The target is a cysteine proteinase inhibitor from Cucumis: MSSSEIGGYVPCKDPNDPHVKDIAEWAVAEYNKSQGHHLTLVSILKCESQVVAGVNWRLVLKCKDENNGEGNYETVVWEKIWENFRQLITFDHLLT

The starting binder is an antibody Fv: VH: EVQLVQSGAEVKKPGASVKVSCKASGYNFTHGLFHWVRQAPGQGLEWIGGILVYFDLTYYRRKFQGRVTMTADTSTSTVYMELSSLRSEDTAVYYCARYGRPSLYSPVVRSYWGQGTLVTVSS VL: DVQVTQSPSSLSASVGDRVTITCRSSQSIDDPILDIRFSWYLHKPGKAPQLLIYDVSNRASGVPDRFSGSGSGTDFTLTISSLQPEDFATYYCLQYNIESWTFGQGTKVEIK

Modelled complex:
Amino acid sequence: MSSSEIGGYVPCKDPNDPHVKDIAEWAVAEYNKSQGHHLTLVSILKCESQVVAGVNWRLVLKCKDENNGEGNYETVVWEKIWENFRQLITFDHLLT
Amino acid sequence: EVQLVQSGAEVKKPGASVKVSCKASGYNFTHGLFHWVRQAPGQGLEWIGGILVYFDLTYYRRKFQGRVTMTADTSTSTVYMELSSLRSEDTAVYYCARYGRPSLYSPVVRSYWGQGTLVTVSS
Amino acid sequence: DVQVTQSPSSLSASVGDRVTITCRSSQSIDDPILDIRFSWYLHKPGKAPQLLIYDVSNRASGVPDRFSGSGSGTDFTLTISSLQPEDFATYYCLQYNIESWTFGQGTKVEIK
Repeated sequence: MSSSEIGGYVPCKDPNDPHVKDIAEWAVAEYNKSQGHHLTLVSILKCESQVVAGVNWRLVLKCKDENNGEGNYETVVWEKIWENFRQLITFDHLLT
Repeated sequence: EVQLVQSGAEVKKPGASVKVSCKASGYNFTHGLFHWVRQAPGQGLEWIGGILVYFDLTYYRRKFQGRVTMTADTSTSTVYMELSSLRSEDTAVYYCARYGRPSLYSPVVRSYWGQGTLVTVSS
Repeated sequence: DVQVTQSPSSLSASVGDRVTITCRSSQSIDDPILDIRFSWYLHKPGKAPQLLIYDVSNRASGVPDRFSGSGSGTDFTLTISSLQPEDFATYYCLQYNIESWTFGQGTKVEIK
């Protein structure tokens, strides 16, 4: 089997890539829609990717909550970039 | 509109190499997954391989492993397929193709194909 | 390697006929880890291939209603409900994921 089929997450080539920011903004927007949350992206603290049947982006985001100030969140977004397809897999508030 | 424009026909001798270009326009090039497909005279369609530009990842059909190299040049929005150690059975029309959705919320998938490049291998 | 067997290799039909083409794959599209897809293409001499059906049953943009696809697992069917003059062509099924494409051998549909 190829290592890509068993591979884990690796650091993103360029975490300042406009596409990475676009993924992060999209993930926050999808999370807000799901249960009426009101987060705003402040910055991306960590970016990792995993090549599977597409790409899993694992991002650590600093977001501002409208009512509660800043917090850190971890999200996983599955993307097939060539199909312009995305699915929010997880979005979790990090404690500490 | 998305267009894929390929380089012109080539005539090669056995043992030589050929490099076919495919210039893309109208759709974000760096997000593309480009494929190369050929059709030899009287034969069906045969996939050669593909390149996912953003990650610089290549996928080759095992039959071509070791003879094919696919590359991309983002400054010219062009993908290339180079086939080495040519044989007479490599005579074919070579197509580049792009598959995907044109936008994030498009309800349909599209497939875009170049016009084809005839490569003739003869002594 | 994935094997895709398409049948028939050729057929003769008249305008208005119902045409059915089948493909069988050695690998199921039900794989939970691999994102395996199935499509149908039309190809005429001197022209690039044209996508007809993607994801088993979805018509591509601009494809008329007379084209339909069905199937699951390893068995897939393209149906043309009423053959038109422009439908005389060679048809290919395609099984694919990000790492590979595998075409069937093709079915040439000829005017009777």

The site comprises the target's loops at Val52–Gly54 and Ile81–Asn84, the adjoining strands, and a patch around Asp17 and His19. Heavy Leu33, heavy Leu52 and light Ile98 gather around target Trp82. Numbering is sequential along each chain. All structures and outcomes here are computed predictions rather than experimental results. Each design is made from, and compared with, the best so far, called the template.

In the light Ile33Arg/Glu99Tyr design, the predicted interaction with the target is strengthened. Light Glu99, in CDR-L3, lies near the like-charged target Glu5; tyrosine removes that charge and hydrogen-bonds to the backbone of target Val52. This seems the likelier source of the gain, since light position 33 only grazes the target before and after. Both replacements enter the template.

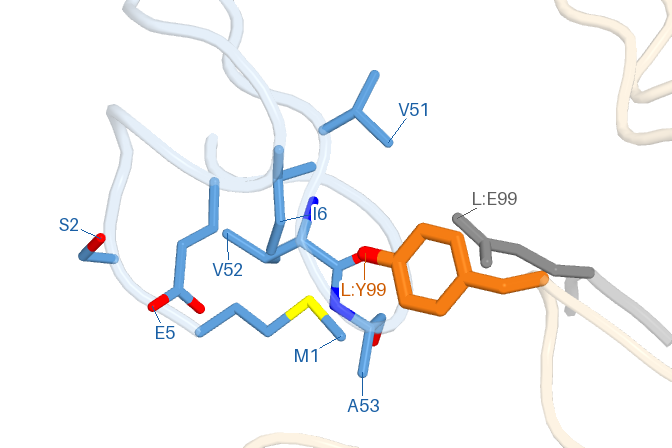
Light Glu99Tyr near target Glu5 and Val52, with the old side chain gray, the new one orange and target residues blue. Dashes in these pictures mark polar contacts in a single prediction; the text goes by what most predictions agree on, which may be fewer bonds.

Between the template and heavy Tyr54Phe/Arg101His, neither is predicted to be the better binder. Heavy Phe54 gives up a hydrogen bond to target Asp17 but keeps the ring's packing, while heavy His101 retains the backbone hydrogen bonds to target Trp82 and Asn84. The hydroxyl and guanidinium groups appear dispensable. The template is unchanged.

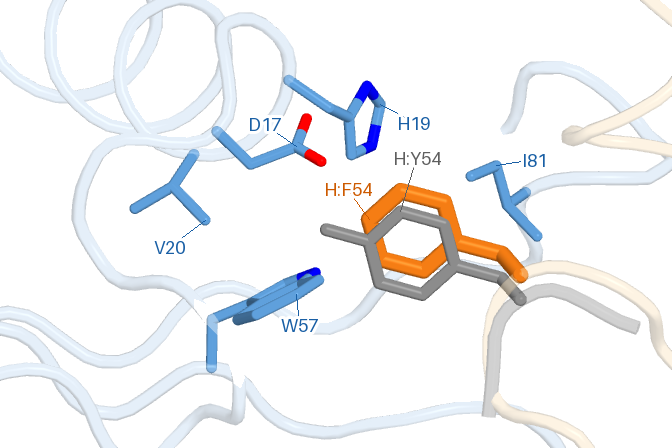
Heavy Tyr54Phe with target Asp17, His19, Trp57 and Ile81.

Heavy Phe55Gln/Gly100Val is expected to leave the antibody far less able to bind. No reliable pose emerges, so any explanation rests on the template, which stays. There, heavy Phe55 in CDR-H2 covers target Val55 and Trp57, a nonpolar surface that probably suits glutamine poorly. Heavy Gly100 in CDR-H3 skims target Trp82 and Glu83, and may lack room for a side chain.

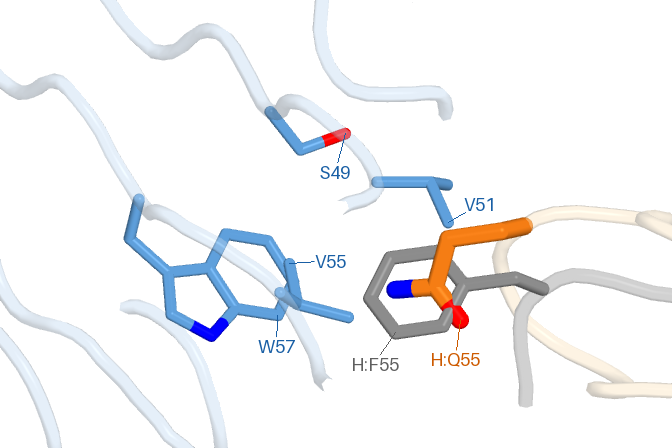
Heavy Phe55Gln with target Val51, Val55 and Trp57.

Following heavy His31Tyr and light Tyr99Thr, the modelled complex is about equally stable. Heavy Tyr31, in CDR-H1, keeps the packing against target His19 and Ile81 and adds a hydrogen bond to the former. The short light Thr99 loses the bond to target Val52. A gain may be cancelling a loss; neither replacement is kept.

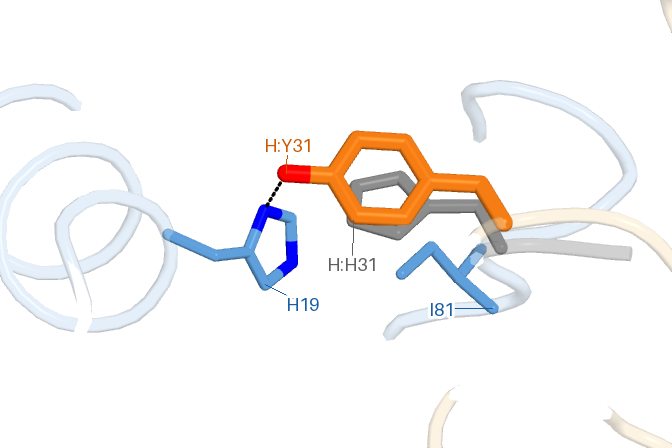
Heavy His31Tyr with target His19 and Ile81.

Assessed against the target, heavy Tyr99Gly/Gly100Met/Arg101Tyr shows a large loss in predicted affinity and is dropped. The complex cannot be placed with confidence. In the template, the first two residues only brush the target, but they lead into heavy Arg101, whose backbone pairs with that of target Trp82. Redistributing bulk and flexibility here plausibly distorts CDR-H3.

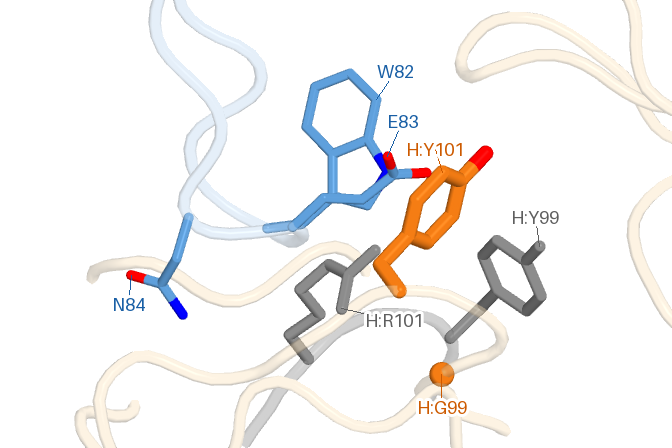
Heavy Arg101Tyr and Tyr99Gly, laid onto the template's pose, with target Trp82, Glu83 and Asn84.

For light Ile98Pro/Ser100Ile, the computed verdict is improved binding. Proline rests against target Trp82 as isoleucine does, and light position 100 makes no lasting contact in either form. Between them, however, light Tyr99 gains a hydrogen bond to the backbone of target Gly54 and packing against target Trp82. The new neighbours may orient the tyrosine, with proline restricting the loop's backbone. Both join the template.

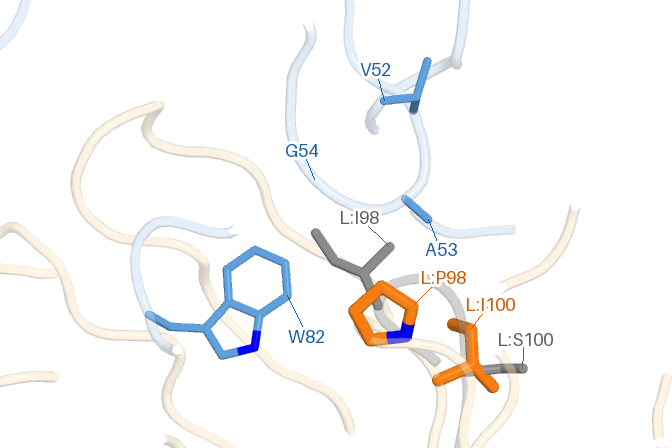
Light Ile98Pro/Ser100Ile with target Val52, Ala53, Gly54 and Trp82.

In the design with heavy Phe55Val and light Asp35Met, the predicted interaction is greatly weakened. Valine still meets target Val55 but no longer reaches Trp57, and the adjacent heavy Tyr54 loses its hold on target Asp17. In CDR-L1, methionine trades a salt bridge with target Lys80 for contact with target Trp78. Either replacement could be responsible, and the template stands.

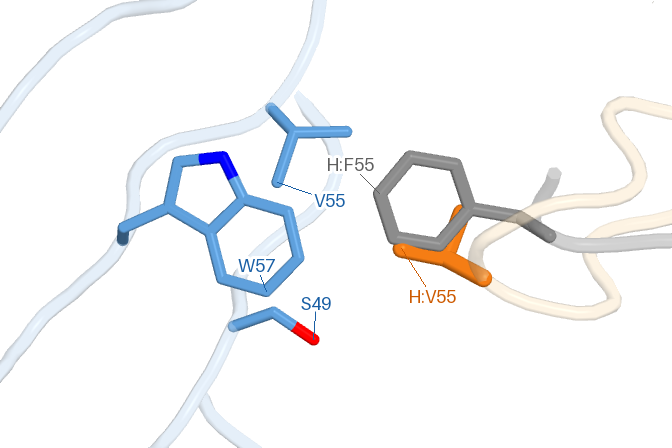
Heavy Phe55Val with target Ser49, Val55 and Trp57.

Of the template and heavy Tyr59Ile/Gly100Phe, the better predicted binder is by far the template, which is retained. The design finds no dependable pose. Heavy Tyr59 has only marginal contact with target Val51, so suspicion falls again on replacing heavy Gly100, whose small size or backbone freedom the loop may need.

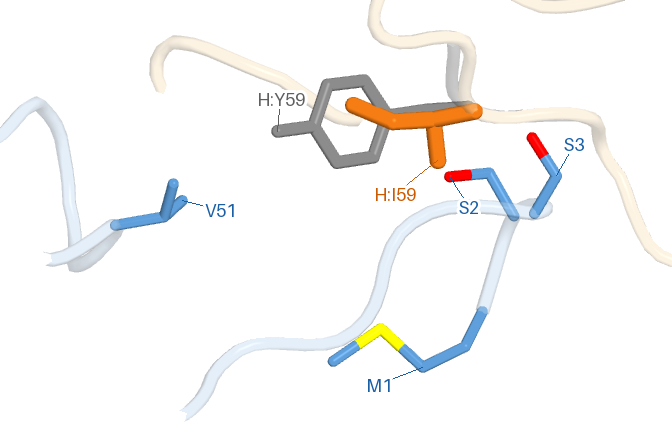
Heavy Tyr59Ile, laid onto the template's pose, with target Met1, Ser2, Ser3 and Val51.

Heavy Phe55Met with light Tyr99Gly is expected to leave the antibody less able to bind. The pose changes, with methionine keeping target Trp57 but leaving Val55 for Asp17 and His19. Glycine forfeits the tyrosine's backbone partners, target Val52 and Gly54, along with its packing on target Trp82. The costs of removing the two rings cannot be separated, and the design is set aside.

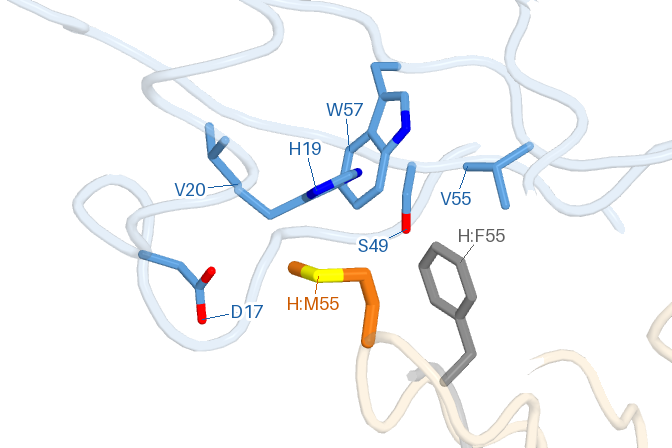
Heavy Phe55Met with target Asp17, His19, Val55 and Trp57.

Following heavy His31Tyr/Ser111Pro and light Tyr96Ser, the modelled complex is more stable. Heavy Tyr31 again hydrogen-bonds to target His19. The other two positions make no persistent target contact, yet the pose shifts, bringing heavy Tyr99 against target Trp82 and heavy Val109 against target Glu83. They may act indirectly by reseating CDR-H3, though the credit belongs to the set. All three enter the template.

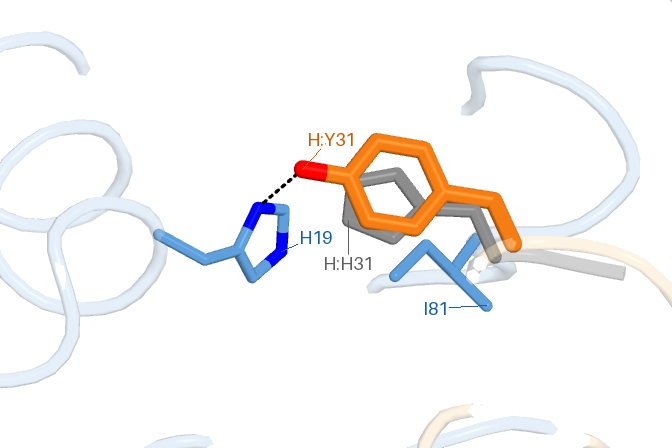
Heavy His31Tyr beside target His19 and Ile81.

Heavy Leu33Phe with light Asp35Gly brings a loss in computed affinity. Phenylalanine contacts target Trp82 as leucine does. Glycine removes an acid near target Glu83, but also the salt bridge to target Lys80, and new contacts from light Arg33 to target Ala53, Asn56 and Trp78 apparently do not compensate. The lost bridge is a plausible cause, as is the bulkier ring. Neither replacement is kept.

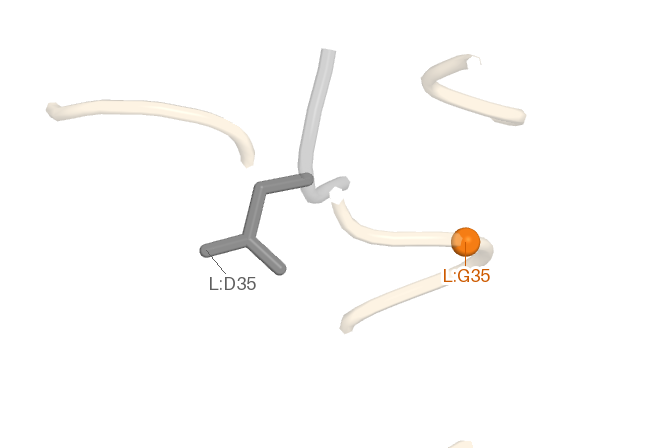
Light Asp35Gly, with the template laid onto the new pose and no target residue near enough to draw.

For light Tyr99Leu/Ile100Ser, the predicted verdict is much worse binding. Leucine cannot hydrogen-bond to the backbone of target Val52 and Gly54, and it replaces the ring's packing against target Met1 and Val51 with glancing contact. Restoring light Ser100 changes no direct contact but might alter the loop's shape. The template remains.

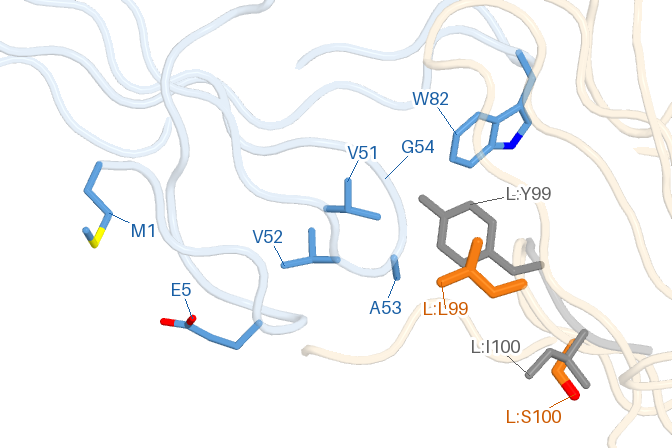
Light Tyr99Leu/Ile100Ser with target Met1, Val51, Val52 and Gly54.

In the design with heavy Arg101Tyr and light Pro32Trp, the predicted interaction is preserved. Tyrosine lies along target Trp82, Glu83 and Asn84 and hydrogen-bonds to the last, perhaps offsetting the backbone bonds lost at heavy positions 101 and 102. Light Pro32 scarcely meets target Trp78, and tryptophan finds no regular partner. Both positions seem permissive, but the template is unchanged.

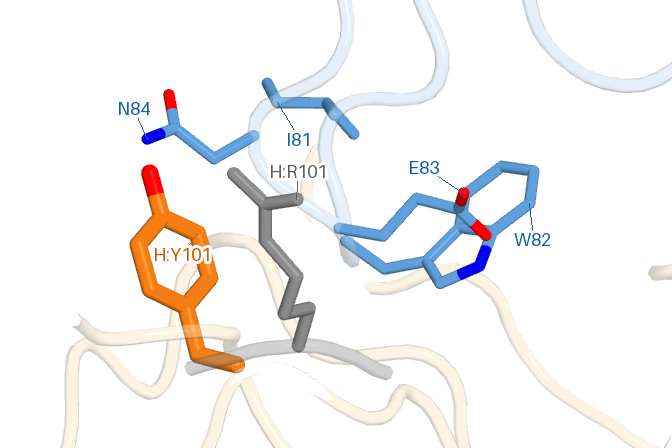
Heavy Arg101Tyr with target Trp82, Glu83 and Asn84.

Between the template and the design with heavy Tyr31His and light Tyr99Thr, the template is the far better predicted binder and stays. Histidine keeps the packing but not the hydrogen bond to target His19, while threonine loses contact with the target. The same threonine is tolerated earlier, when heavy Tyr31 arrives with it. Here both tyrosines leave, so their losses may add up; light Tyr99 also has more contacts to lose in this template.

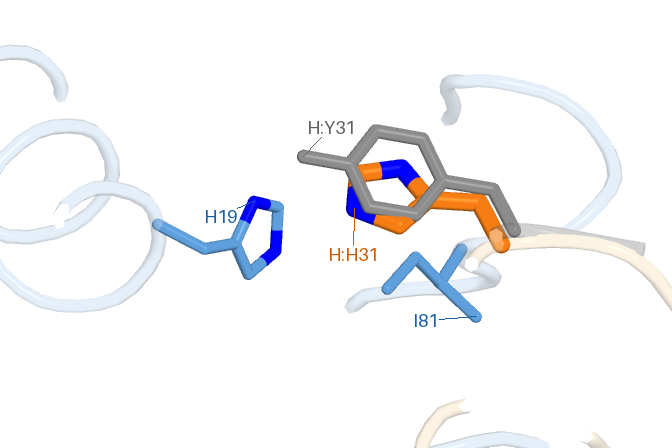
Heavy Tyr31His with target His19 and Ile81.

Heavy Val108Thr with light Asn97Thr/Tyr99Phe is expected to leave the antibody far less able to bind, and is not adopted. Light Phe99 lies against target Val51 and Trp82 but lacks the hydroxyl to bond with the target backbone. Heavy Tyr99 also parts from target Trp82, and light Pro98 from target Ala53. The missing hydroxyl is the simplest explanation, although the threonines, neither in steady contact, could disturb their loops.

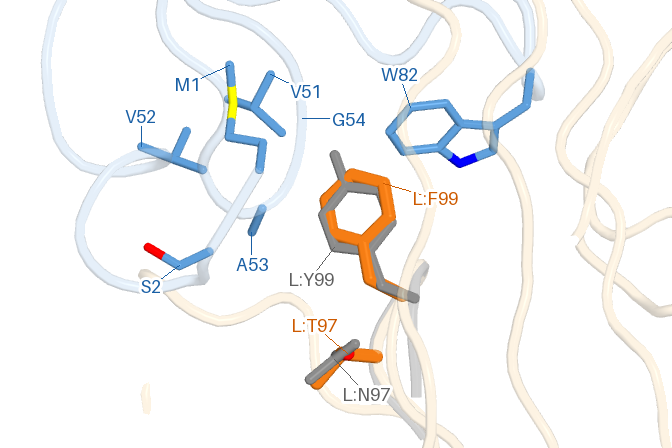
Light Asn97Thr/Tyr99Phe with target Met1, Val51, Val52, Gly54 and Trp82.

The best design overall carries heavy His31Tyr/Ser111Pro and light Ile33Arg/Tyr96Ser/Ile98Pro/Glu99Tyr/Ser100Ile. It is predicted to bind far better than the start, through a confidently modelled interface. Its sequence is: VH: EVQLVQSGAEVKKPGASVKVSCKASGYNFTYGLFHWVRQAPGQGLEWIGGILVYFDLTYYRRKFQGRVTMTADTSTSTVYMELSSLRSEDTAVYYCARYGRPSLYSPVVRPYWGQGTLVTVSS VL: DVQVTQSPSSLSASVGDRVTITCRSSQSIDDPRLDIRFSWYLHKPGKAPQLLIYDVSNRASGVPDRFSGSGSGTDFTLTISSLQPEDFATYYCLQSNPYIWTFGQGTKVEIK

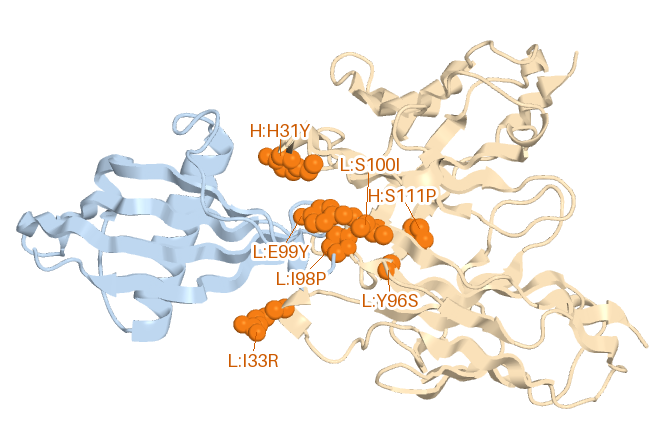
The final complex, with the target pale blue, the binder pale orange and side chains that differ from the start as orange spheres.

Against this target, the predictions favor tyrosine at light 99, its ring against target Met1 and Val51 and its hydroxyl bonded to the backbone of target Val52 and Gly54. They favor aromatic rings at heavy 31, 54 and 55 over target His19, Ile81, Trp57 and Val55, and a nonpolar enclosure for target Trp82 made of heavy Leu33, Leu52 and Tyr99 with light Pro98. Light Asp35 and Arg37 supply countercharges to target Lys80 and Glu83. Heavy 54 can spare its hydroxyl, and heavy 101 accepts arginine, histidine or tyrosine. Although no replacement is tested alone, the predictions argue against enlarging heavy Gly100, removing the ring of heavy Phe55, neutralizing light Asp35 or giving up light Tyr99.